Student: The target is a DUF4176 domain-containing protein from Bacillota: MAKQLLPNGSVVTLKGATKKLMTIGIEVEMEGDEKTYDYIAIPYPEGYIDSETMFLFMQEDIENVSFVGFVDAEMQVFRTALEETDENDAEKESDS

The starting nanobody, numbered sequentially like the target, is: EVQLVESGGGLVQAGGSLRLSCVASGINFETSSMAWYRQPPGNERDWVATIGLLRVKYADSVKGRFTVSRDNAKNTLYLQMNSLEPEDTATYYCWDFLSEIWGQGTLVTVSS

Folding the sequences together gives this model.
Amino acid sequence: MAKQLLPNGSVVTLKGATKKLMTIGIEVEMEGDEKTYDYIAIPYPEGYIDSETMFLFMQEDIENVSFVGFVDAEMQVFRTALEETDENDAEKESDS
Amino acid sequence: EVQLVESGGGLVQAGGSLRLSCVASGINFETSSMAWYRQPPGNERDWVATIGLLRVKYADSVKGRFTVSRDNAKNTLYLQMNSLEPEDTATYYCWDFLSEIWGQGTLVTVSS
């Protein structure tokens, strides 16, 4: 049931684009924007250039995946923690 | 399929203003990093400004005189040029980082 986001270090191309991007963060919020983006990424192969060459997008924006980043037990624990946090927020707890 | 089309160039007297437009089609304009470059006659293409995720960066030669903005609803990147000088004479190009496409350019001539 949980959304299976690509691990950090994955290389992708977005719909309508030719430049490859490497993912470096997951579930990112933009200041002043209530939307949570699935990914933040930097250019491939250049890497980090500056803060103006970073990209936010949703999993649905991805056209191709050229490389899936490293996945181990630690990554799976992280995915489970994100899923649990999202479910708890959705249930809407009352302060008591 | 992907195109960038610049417009708004022309002849202007020194001290004057112009607003250039770059209309994008076939790309995800909202998420891209875009830039303005210019090529003075007989010279190489020089960087002018970049609009990205967080802010706009400007070349020192244009700071305080040029302003970049974008209208996501119209897929249009703008360059507002004020206090124009003869040294600003050039063909101005827009460029899109993610699609790696250049526009065909629009000529700006600043007379003294």
């Amino acid at each position: 049931m949980a959304k299976q986001l690509l691990p950090n270090g994955s290389v992708v191309t977005l719909k309508g684009a030719t430049k490859k991007l490497m993912t470096i963060g997951i579930e990112v919020e933009m200041e002043g924007d209530e939307k949570t983006y699935d990914y933040i990424a930097i250019p491939y192969p250049e890497g980090y250039i500056d803060s103006e060459t970073m990209f936010l997008f949703m999993q649905e924006d991805i056209e191709n995946v050229s490389f899936v980043g490293f996945v181990d037990a630690e990554m799976q624990v992280f995915r489970t923690a994100l899923e649990e946090t999202d479910e708890n927020d959705a249930e809407k707890e009352s302060d008591s | 399929e992907v195109q960038l089309v610049e417009s708004g160039g022309g002849l202007v007297q020194a001290g004057g203003s112009l607003r250039l437009s770059c209309v994008a089609s076939g790309i995800n304009f909202e998420t891209s990093s875009m830039a303005w470059y210019r090529q003075p006659p007989g010279n190489e293409r020089d960087w002018v400004a970049t609009i990205g995720l967080l802010r706009v960066k400007y070349a020192d030669s244009v700071k305080g005189r040029f302003t970049v903005s974008r209208d996501n609803a119209k897929n249009t990147l703008y360059l507002q040029m004020n206090s124009l000088e003869p040294e600003d004479t050039a063909t101005y190009y827009c460029w899109d980082f993610l699609s790696e496409i250049w526009g065909q350019g629009t000529l700006v001539t600043v007379s003294s």

Tutor: Every structure and every effect on binding here is a computational prediction, not a measurement.

Student: The binder's F97, in CDR3, packs against target K19, P43, T53 and F55. Does F97L make this a better binder?

Tutor: No, it is predicted to be a worse one, and the mutant has no reliable placement on the target. Leucine is still hydrophobic, but it probably cannot cover that patch as a broad, flat ring does. The starting design remains the incumbent.

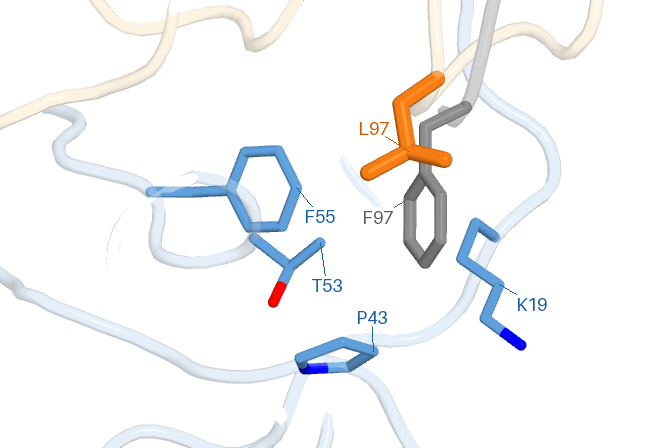
F97L beside target K19, P43, T53 and F55, with the old side chain gray, the new one orange and the target's residues blue. In every panel, a dashed line is a polar contact in that particular model; the text goes by what most predictions agree on, which may be fewer bonds.

Student: G26 in CDR1 only grazes target G16. Is G26H an upgrade?

Tutor: No, the prediction makes it more of a sidegrade. Histidine grazes G16 just as lightly, so this position seems too peripheral for the added ring to matter. G26 stays.

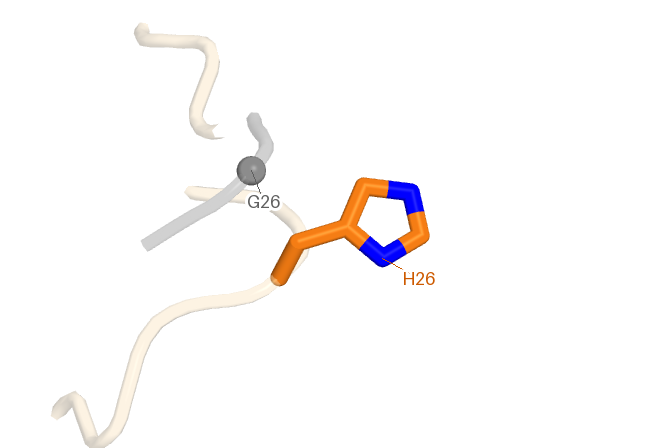
G26H, with no target residue near enough to draw.

Student: Next come S33G, L98F and S99N together. S33 in CDR1 hydrogen-bonds to the backbone of target E52 and rests on target F55. In CDR3, L98 pairs its backbone with that of target T18 and K19 and packs on target L21 and F55, while the backbone of S99 bonds to T18. Do these mutations strengthen the binder's hold?

Tutor: No, predicted binding gets weaker, and the binding pose becomes uncertain. Glycine removes a hydroxyl, and the larger CDR3 side chains may crowd the backbone pairing, but the effects cannot be separated.

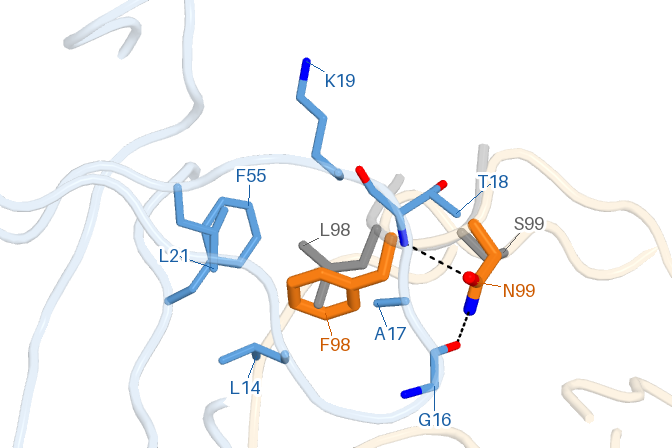
L98F and S99N among target T18, K19, L21 and F55.

Student: G52 and V56 in CDR2 both brush target E52, and F97 lies on the patch around target P43 and F55. Do G52K, V56F and F97M make a better binder?

Tutor: No, a worse one by prediction, with no dependable pose. CDR2 gains bulk while CDR3 loses a ring, and either could be responsible.

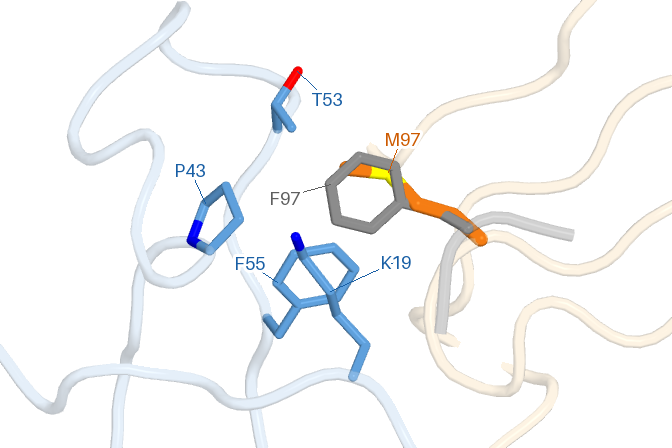
F97M near target K19, P43, T53 and F55.

Student: E100 in CDR3 hydrogen-bonds to target T18 and lies against target K19. Is E100T an upgrade?

Tutor: No, a computed downgrade, and where the mutant sits is unclear. Threonine can hydrogen-bond too, but it may be too short to reach, and it gives up a negative charge beside the target's lysine.

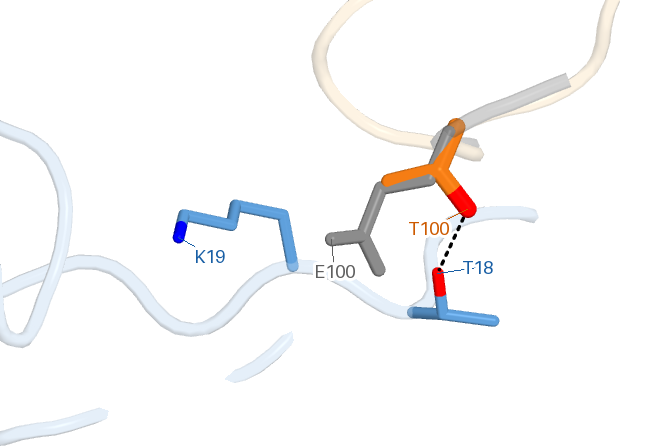
E100T next to target T18 and K19.

Student: Does F97M alone, replacing the ring that meets target K19, P43, T53 and F55, strengthen binding?

Tutor: No, binding is expected to weaken, again without a settled pose. This mutation could therefore explain the earlier triple mutant by itself, though that does not clear its partners. A flexible chain seems no better than leucine at standing in for the ring.

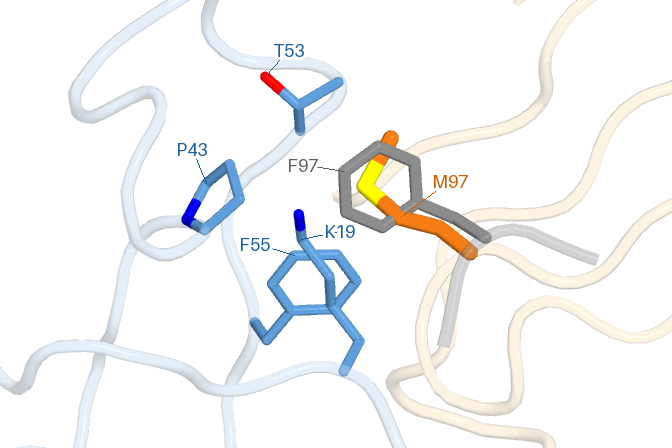
F97M on its own, facing target K19, P43, T53 and F55.

Student: S99 bonds to target T18 through its backbone. Does S99A make a better binder?

Tutor: Yes, it is predicted to. Alanine keeps that bond. Elsewhere, binder I27 now packs on target G16, while binder L54 loses touch with target M30. The serine hydroxyl appears dispensable, and a small nonpolar group may let the loop settle better, though the contacts don't fully explain the gain. This mutant becomes the incumbent.

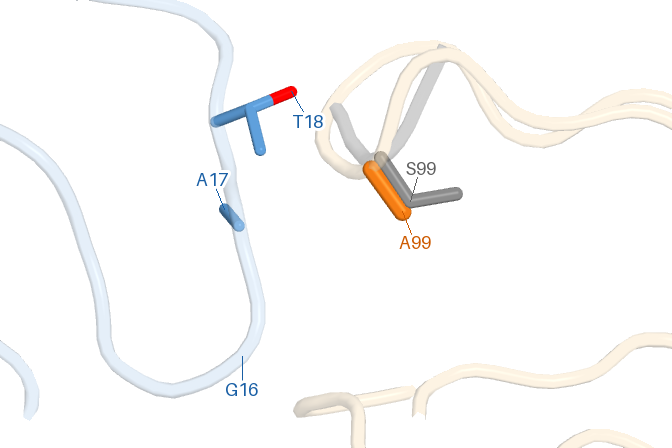
S99A alongside target G16, A17 and T18.

Student: On that background, consider G52H, L53V and F97V. G52 skims target E52, L53 in CDR2 packs on target M54 and L56, and F97 covers its usual patch. Is the set an upgrade?

Tutor: No, a large predicted downgrade, with no credible docking arrangement. Valine shrinks both hydrophobic contact residues, and histidine adds bulk where there was no side chain. Any of these might contribute.

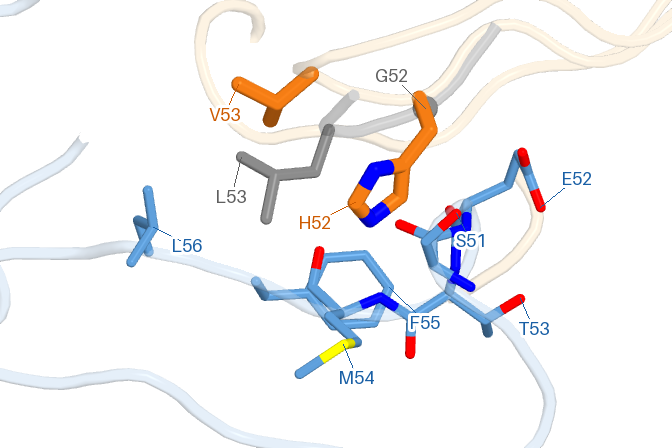
L53V and G52H laid onto the earlier design's pose, near target E52, M54, F55 and L56.

Student: What about L53Y, K57Y and L98I? L53 rests on target M54 and L56, K57 in CDR2 leans on target E52, and L98 adds packing on target K19, L21 and F55 to its backbone pairing. Do they strengthen the hold?

Tutor: No, modelled binding gets much weaker and the pose is unresolved. Both leucine sites change shape, and a positive charge disappears beside an acidic target loop, so I can't single out a cause.

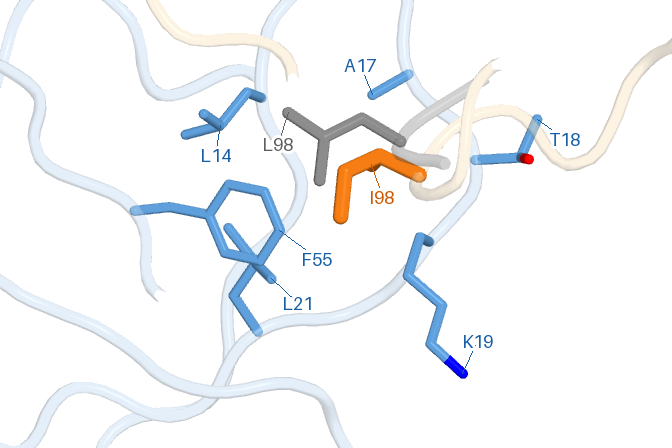
L98I laid onto the earlier design's pose, among target T18, K19, L21 and F55.

Student: Does L98E alone make a better binder? That leucine touches target K19 as well as L21 and F55.

Tutor: No, a far worse one in the prediction, which finds no convincing fit. The nearby lysine might suggest a salt bridge, but L21 and F55 form a hydrophobic surface on the target's strands. Burying a carboxylate there probably costs more than any attraction repays.

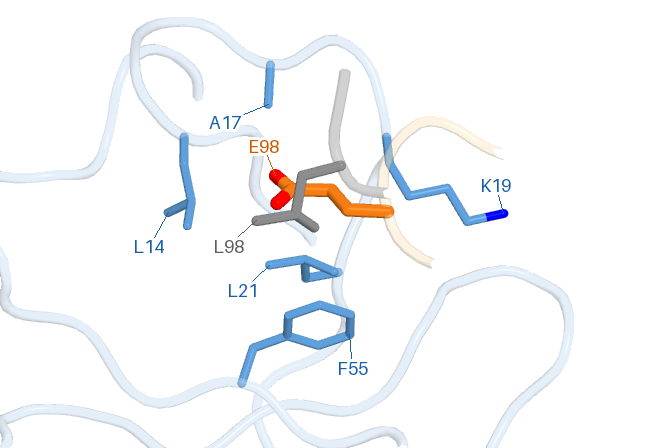
L98E near target K19, L21 and F55.

Student: With A99 in place, F97 still contacts target K19, P43, T53 and F55. Is F97L an upgrade on this background?

Tutor: No, it is a predicted downgrade here too. This time the contacts can be read: leucine keeps target F55 but loses K19, P43 and T53. That supports the idea that the ring's breadth is what counts.

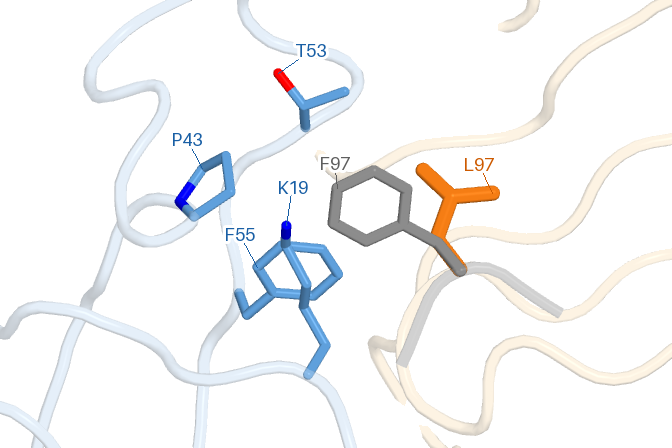
F97L in the A99 background, with target K19, P43, T53 and F55.

Student: G52 makes only glancing contact with target E52. Does G52D strengthen binding?

Tutor: No, computed binding is much weaker, with no trustworthy pose. Aspartate may repel the target's glutamate. The mutants carrying lysine or histidine here also fared worse, albeit with other mutations, so the position may simply need glycine's small size or backbone freedom.

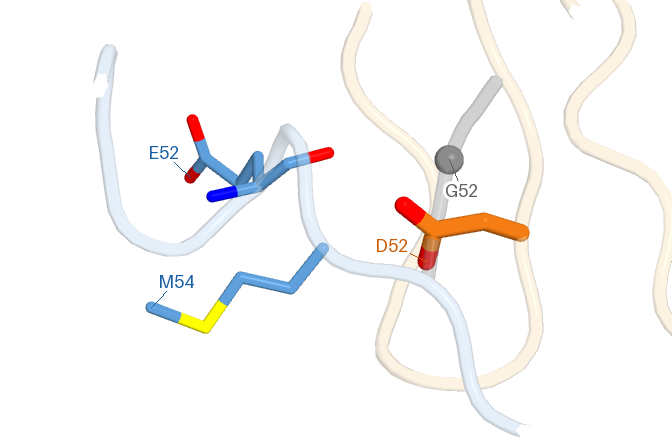
G52D close to target E52 and M54.

Student: Now S33Y, L53G and L98H. S33 meets target F55 and the backbone of target E52, L53 packs on target M54 and L56, and L98 sits against target K19, L21 and F55. Is this a better binder?

Tutor: No, it is predicted to be far worse and cannot be placed with confidence. Tyrosine may crowd a small site, glycine removes hydrophobic packing, and histidine brings polarity to a greasy surface. Their separate shares are unknown.

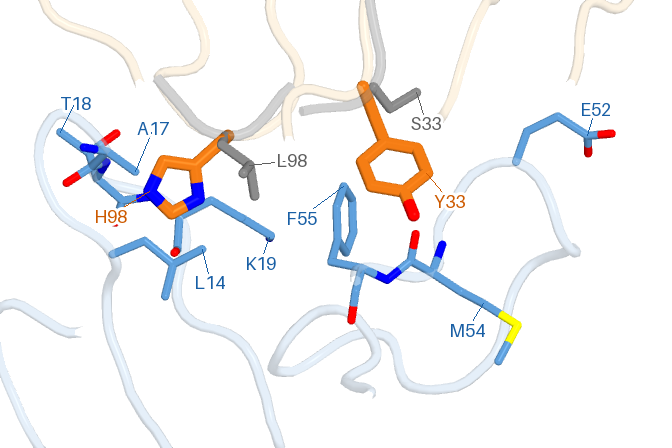
L98H and S33Y laid onto the earlier design's pose, near target T18, K19, E52 and F55.

Student: In the incumbent, L54 of CDR2 packs on target S51. Is L54T an upgrade?

Tutor: Yes, a large predicted upgrade. T54 hydrogen-bonds to target E52 through both its side chain and its backbone. Binder L53 now packs on E52 too and makes backbone hydrogen bonds with it, although binder S33 and K57 lose their contacts with that residue. A small hydroxyl side chain probably lets CDR2 close around the glutamate in a way leucine cannot. The incumbent now carries S99A and L54T.

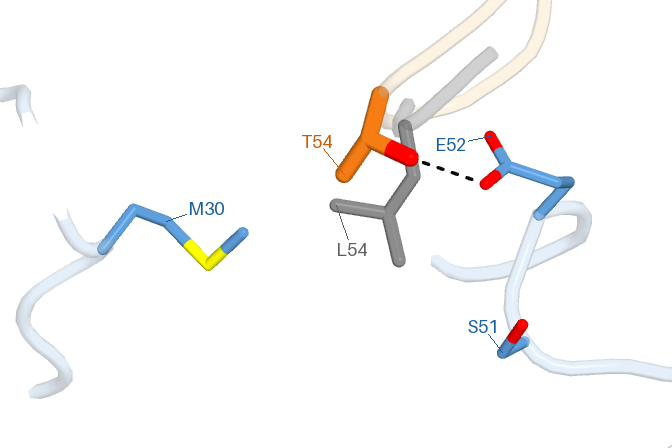
L54T beside target M30, S51 and E52.

Student: L53 now packs on target M30, E52, M54 and L56, besides its backbone bonds to E52. Does L53V strengthen the hold?

Tutor: No, predicted binding gets much weaker. Valine keeps only target M30. The hydrogen bonds from binder positions 53, 54 and 55 to E52 vanish, and neither the return of binder S33's bond nor new packing of T54 on M30 makes up for them. Leucine's reach and shape seem to seat the whole loop.

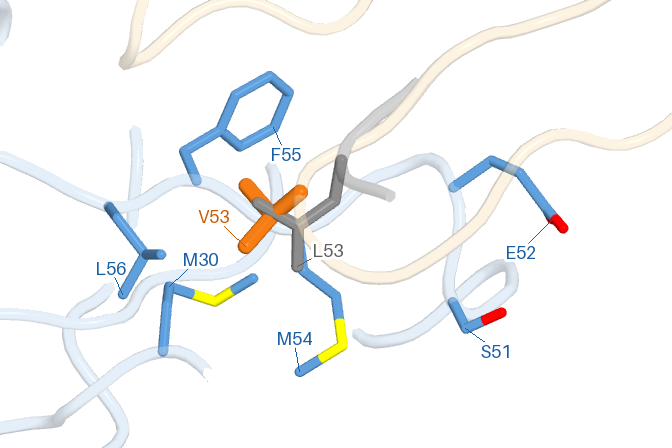
L53V among target M30, E52, M54 and L56.

Student: T54 hydrogen-bonds to target E52 by side chain and backbone. Does T54Y make a better binder?

Tutor: No, a far worse one, as modelled. Tyrosine packs on target S51, as leucine did, and both positions 53 and 54 lose their bonds to E52. Binder S33 and K57 return to E52, and binder T31 bonds to the backbone of target L56, without compensating. A hydroxyl apparently helps only when it sits on a short side chain.

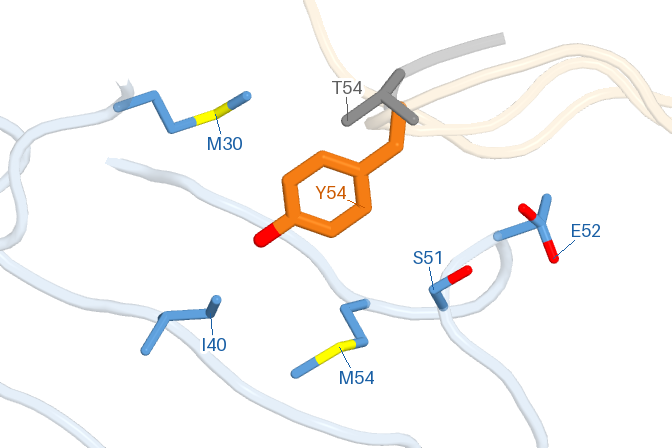
T54Y near target M30, S51, E52 and M54.

Student: Next are R55K, K57R and F97Y. In CDR2, R55 packs on target E52, with a salt bridge and a backbone hydrogen bond to it, and K57 forms a salt bridge with target D50. F97 packs on target K19, P43 and F55. Is the combination an upgrade?

Tutor: Yes, the prediction calls it an upgrade. K55 keeps the packing and backbone bond but loses the salt bridge, R57 still pairs with D50, and Y97 covers the same residues as phenylalanine. The charges and the ring are preserved, which may be why the set is tolerated. The contacts don't explain the gain, and no single mutation can take credit. All three join the incumbent.

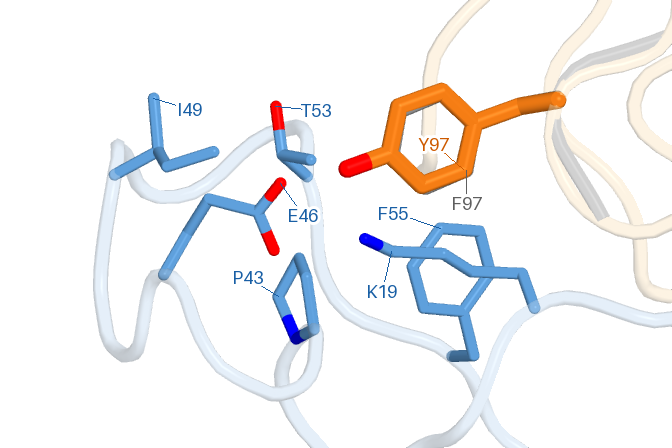
F97Y with target K19, P43, I49 and F55 around it.

Student: E30 in CDR1 has no lasting contact with the target. Does E30K strengthen binding?

Tutor: No, predicted binding stays roughly where it was. The new lysine comes near target K35, a like charge, but flexible side chains at the rim can probably avoid each other. E30 stays.

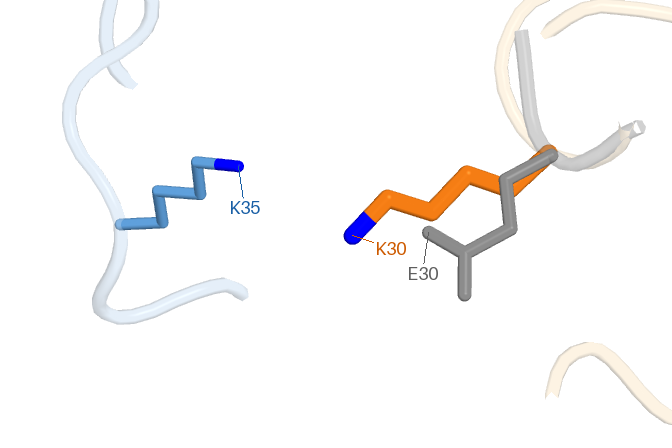
E30K and target K35.

Student: F29, also in CDR1, makes no consistent contact either. Does F29I make a better binder?

Tutor: No, it is computed to be about the same. Isoleucine doesn't engage the target. Binder I27 gains packing on target G16 and A17, while binder N28 loses its hydrogen bond to target D61, so the shifts may cancel. F29 stays.

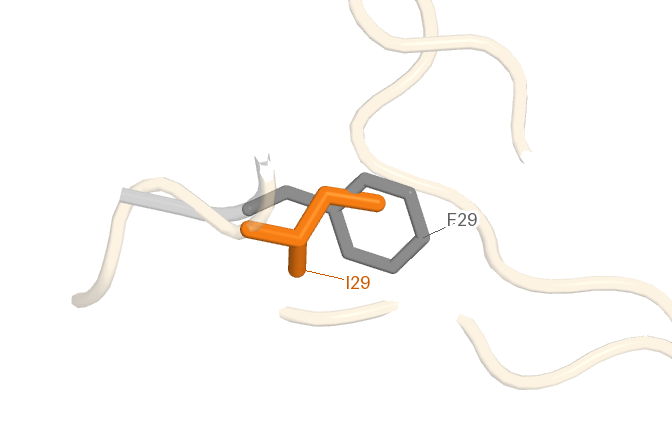
F29I, with no target residue within drawing range.

Student: Which design is best overall?

Tutor: The incumbent with L54T, R55K, K57R, F97Y and S99A. It is predicted to bind far better than the start, with a confidently modelled interface: EVQLVESGGGLVQAGGSLRLSCVASGINFETSSMAWYRQPPGNERDWVATIGLTKVRYADSVKGRFTVSRDNAKNTLYLQMNSLEPEDTATYYCWDYLAEIWGQGTLVTVSS

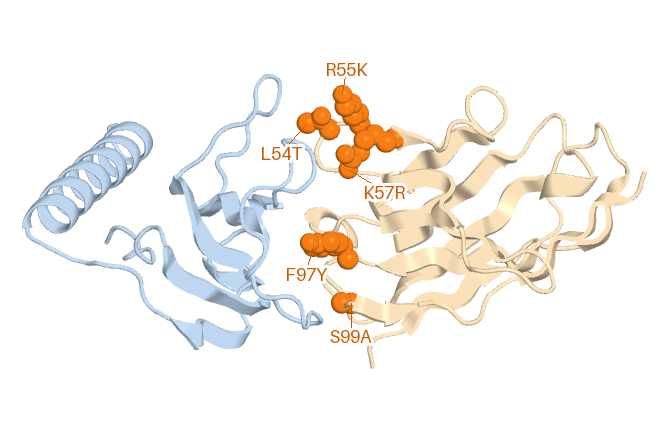
The final complex, with the target pale blue, the binder pale orange and the side chains that differ from the start as orange spheres.

Student: So what does this target want from a binder?

Tutor: The predictions favor a grip shared by CDR2 and CDR3. In CDR2, they favor leucine at 53 against target M30, M54 and L56, and a small hydroxyl side chain, threonine, at 54, so that the loop can hydrogen-bond to target E52. Glycine stays at 52. The best design has positive residues at 55 and 57 facing target E52 and D50, though neither was tested alone.

In CDR3, they favor an aromatic ring at 97 over target K19, P43 and F55, and leucine at 98 against target L21 and F55, with its backbone paired to target T18 and K19. Alanine suits 99, and glutamate at 100 reaches that same target loop. Binder positions 26, 29 and 30 made little difference with the mutations tried.

They argue against losing the ring at 97, placing an acid at 52 or 98, shortening 53 or 100, and putting a bulky side chain at 54.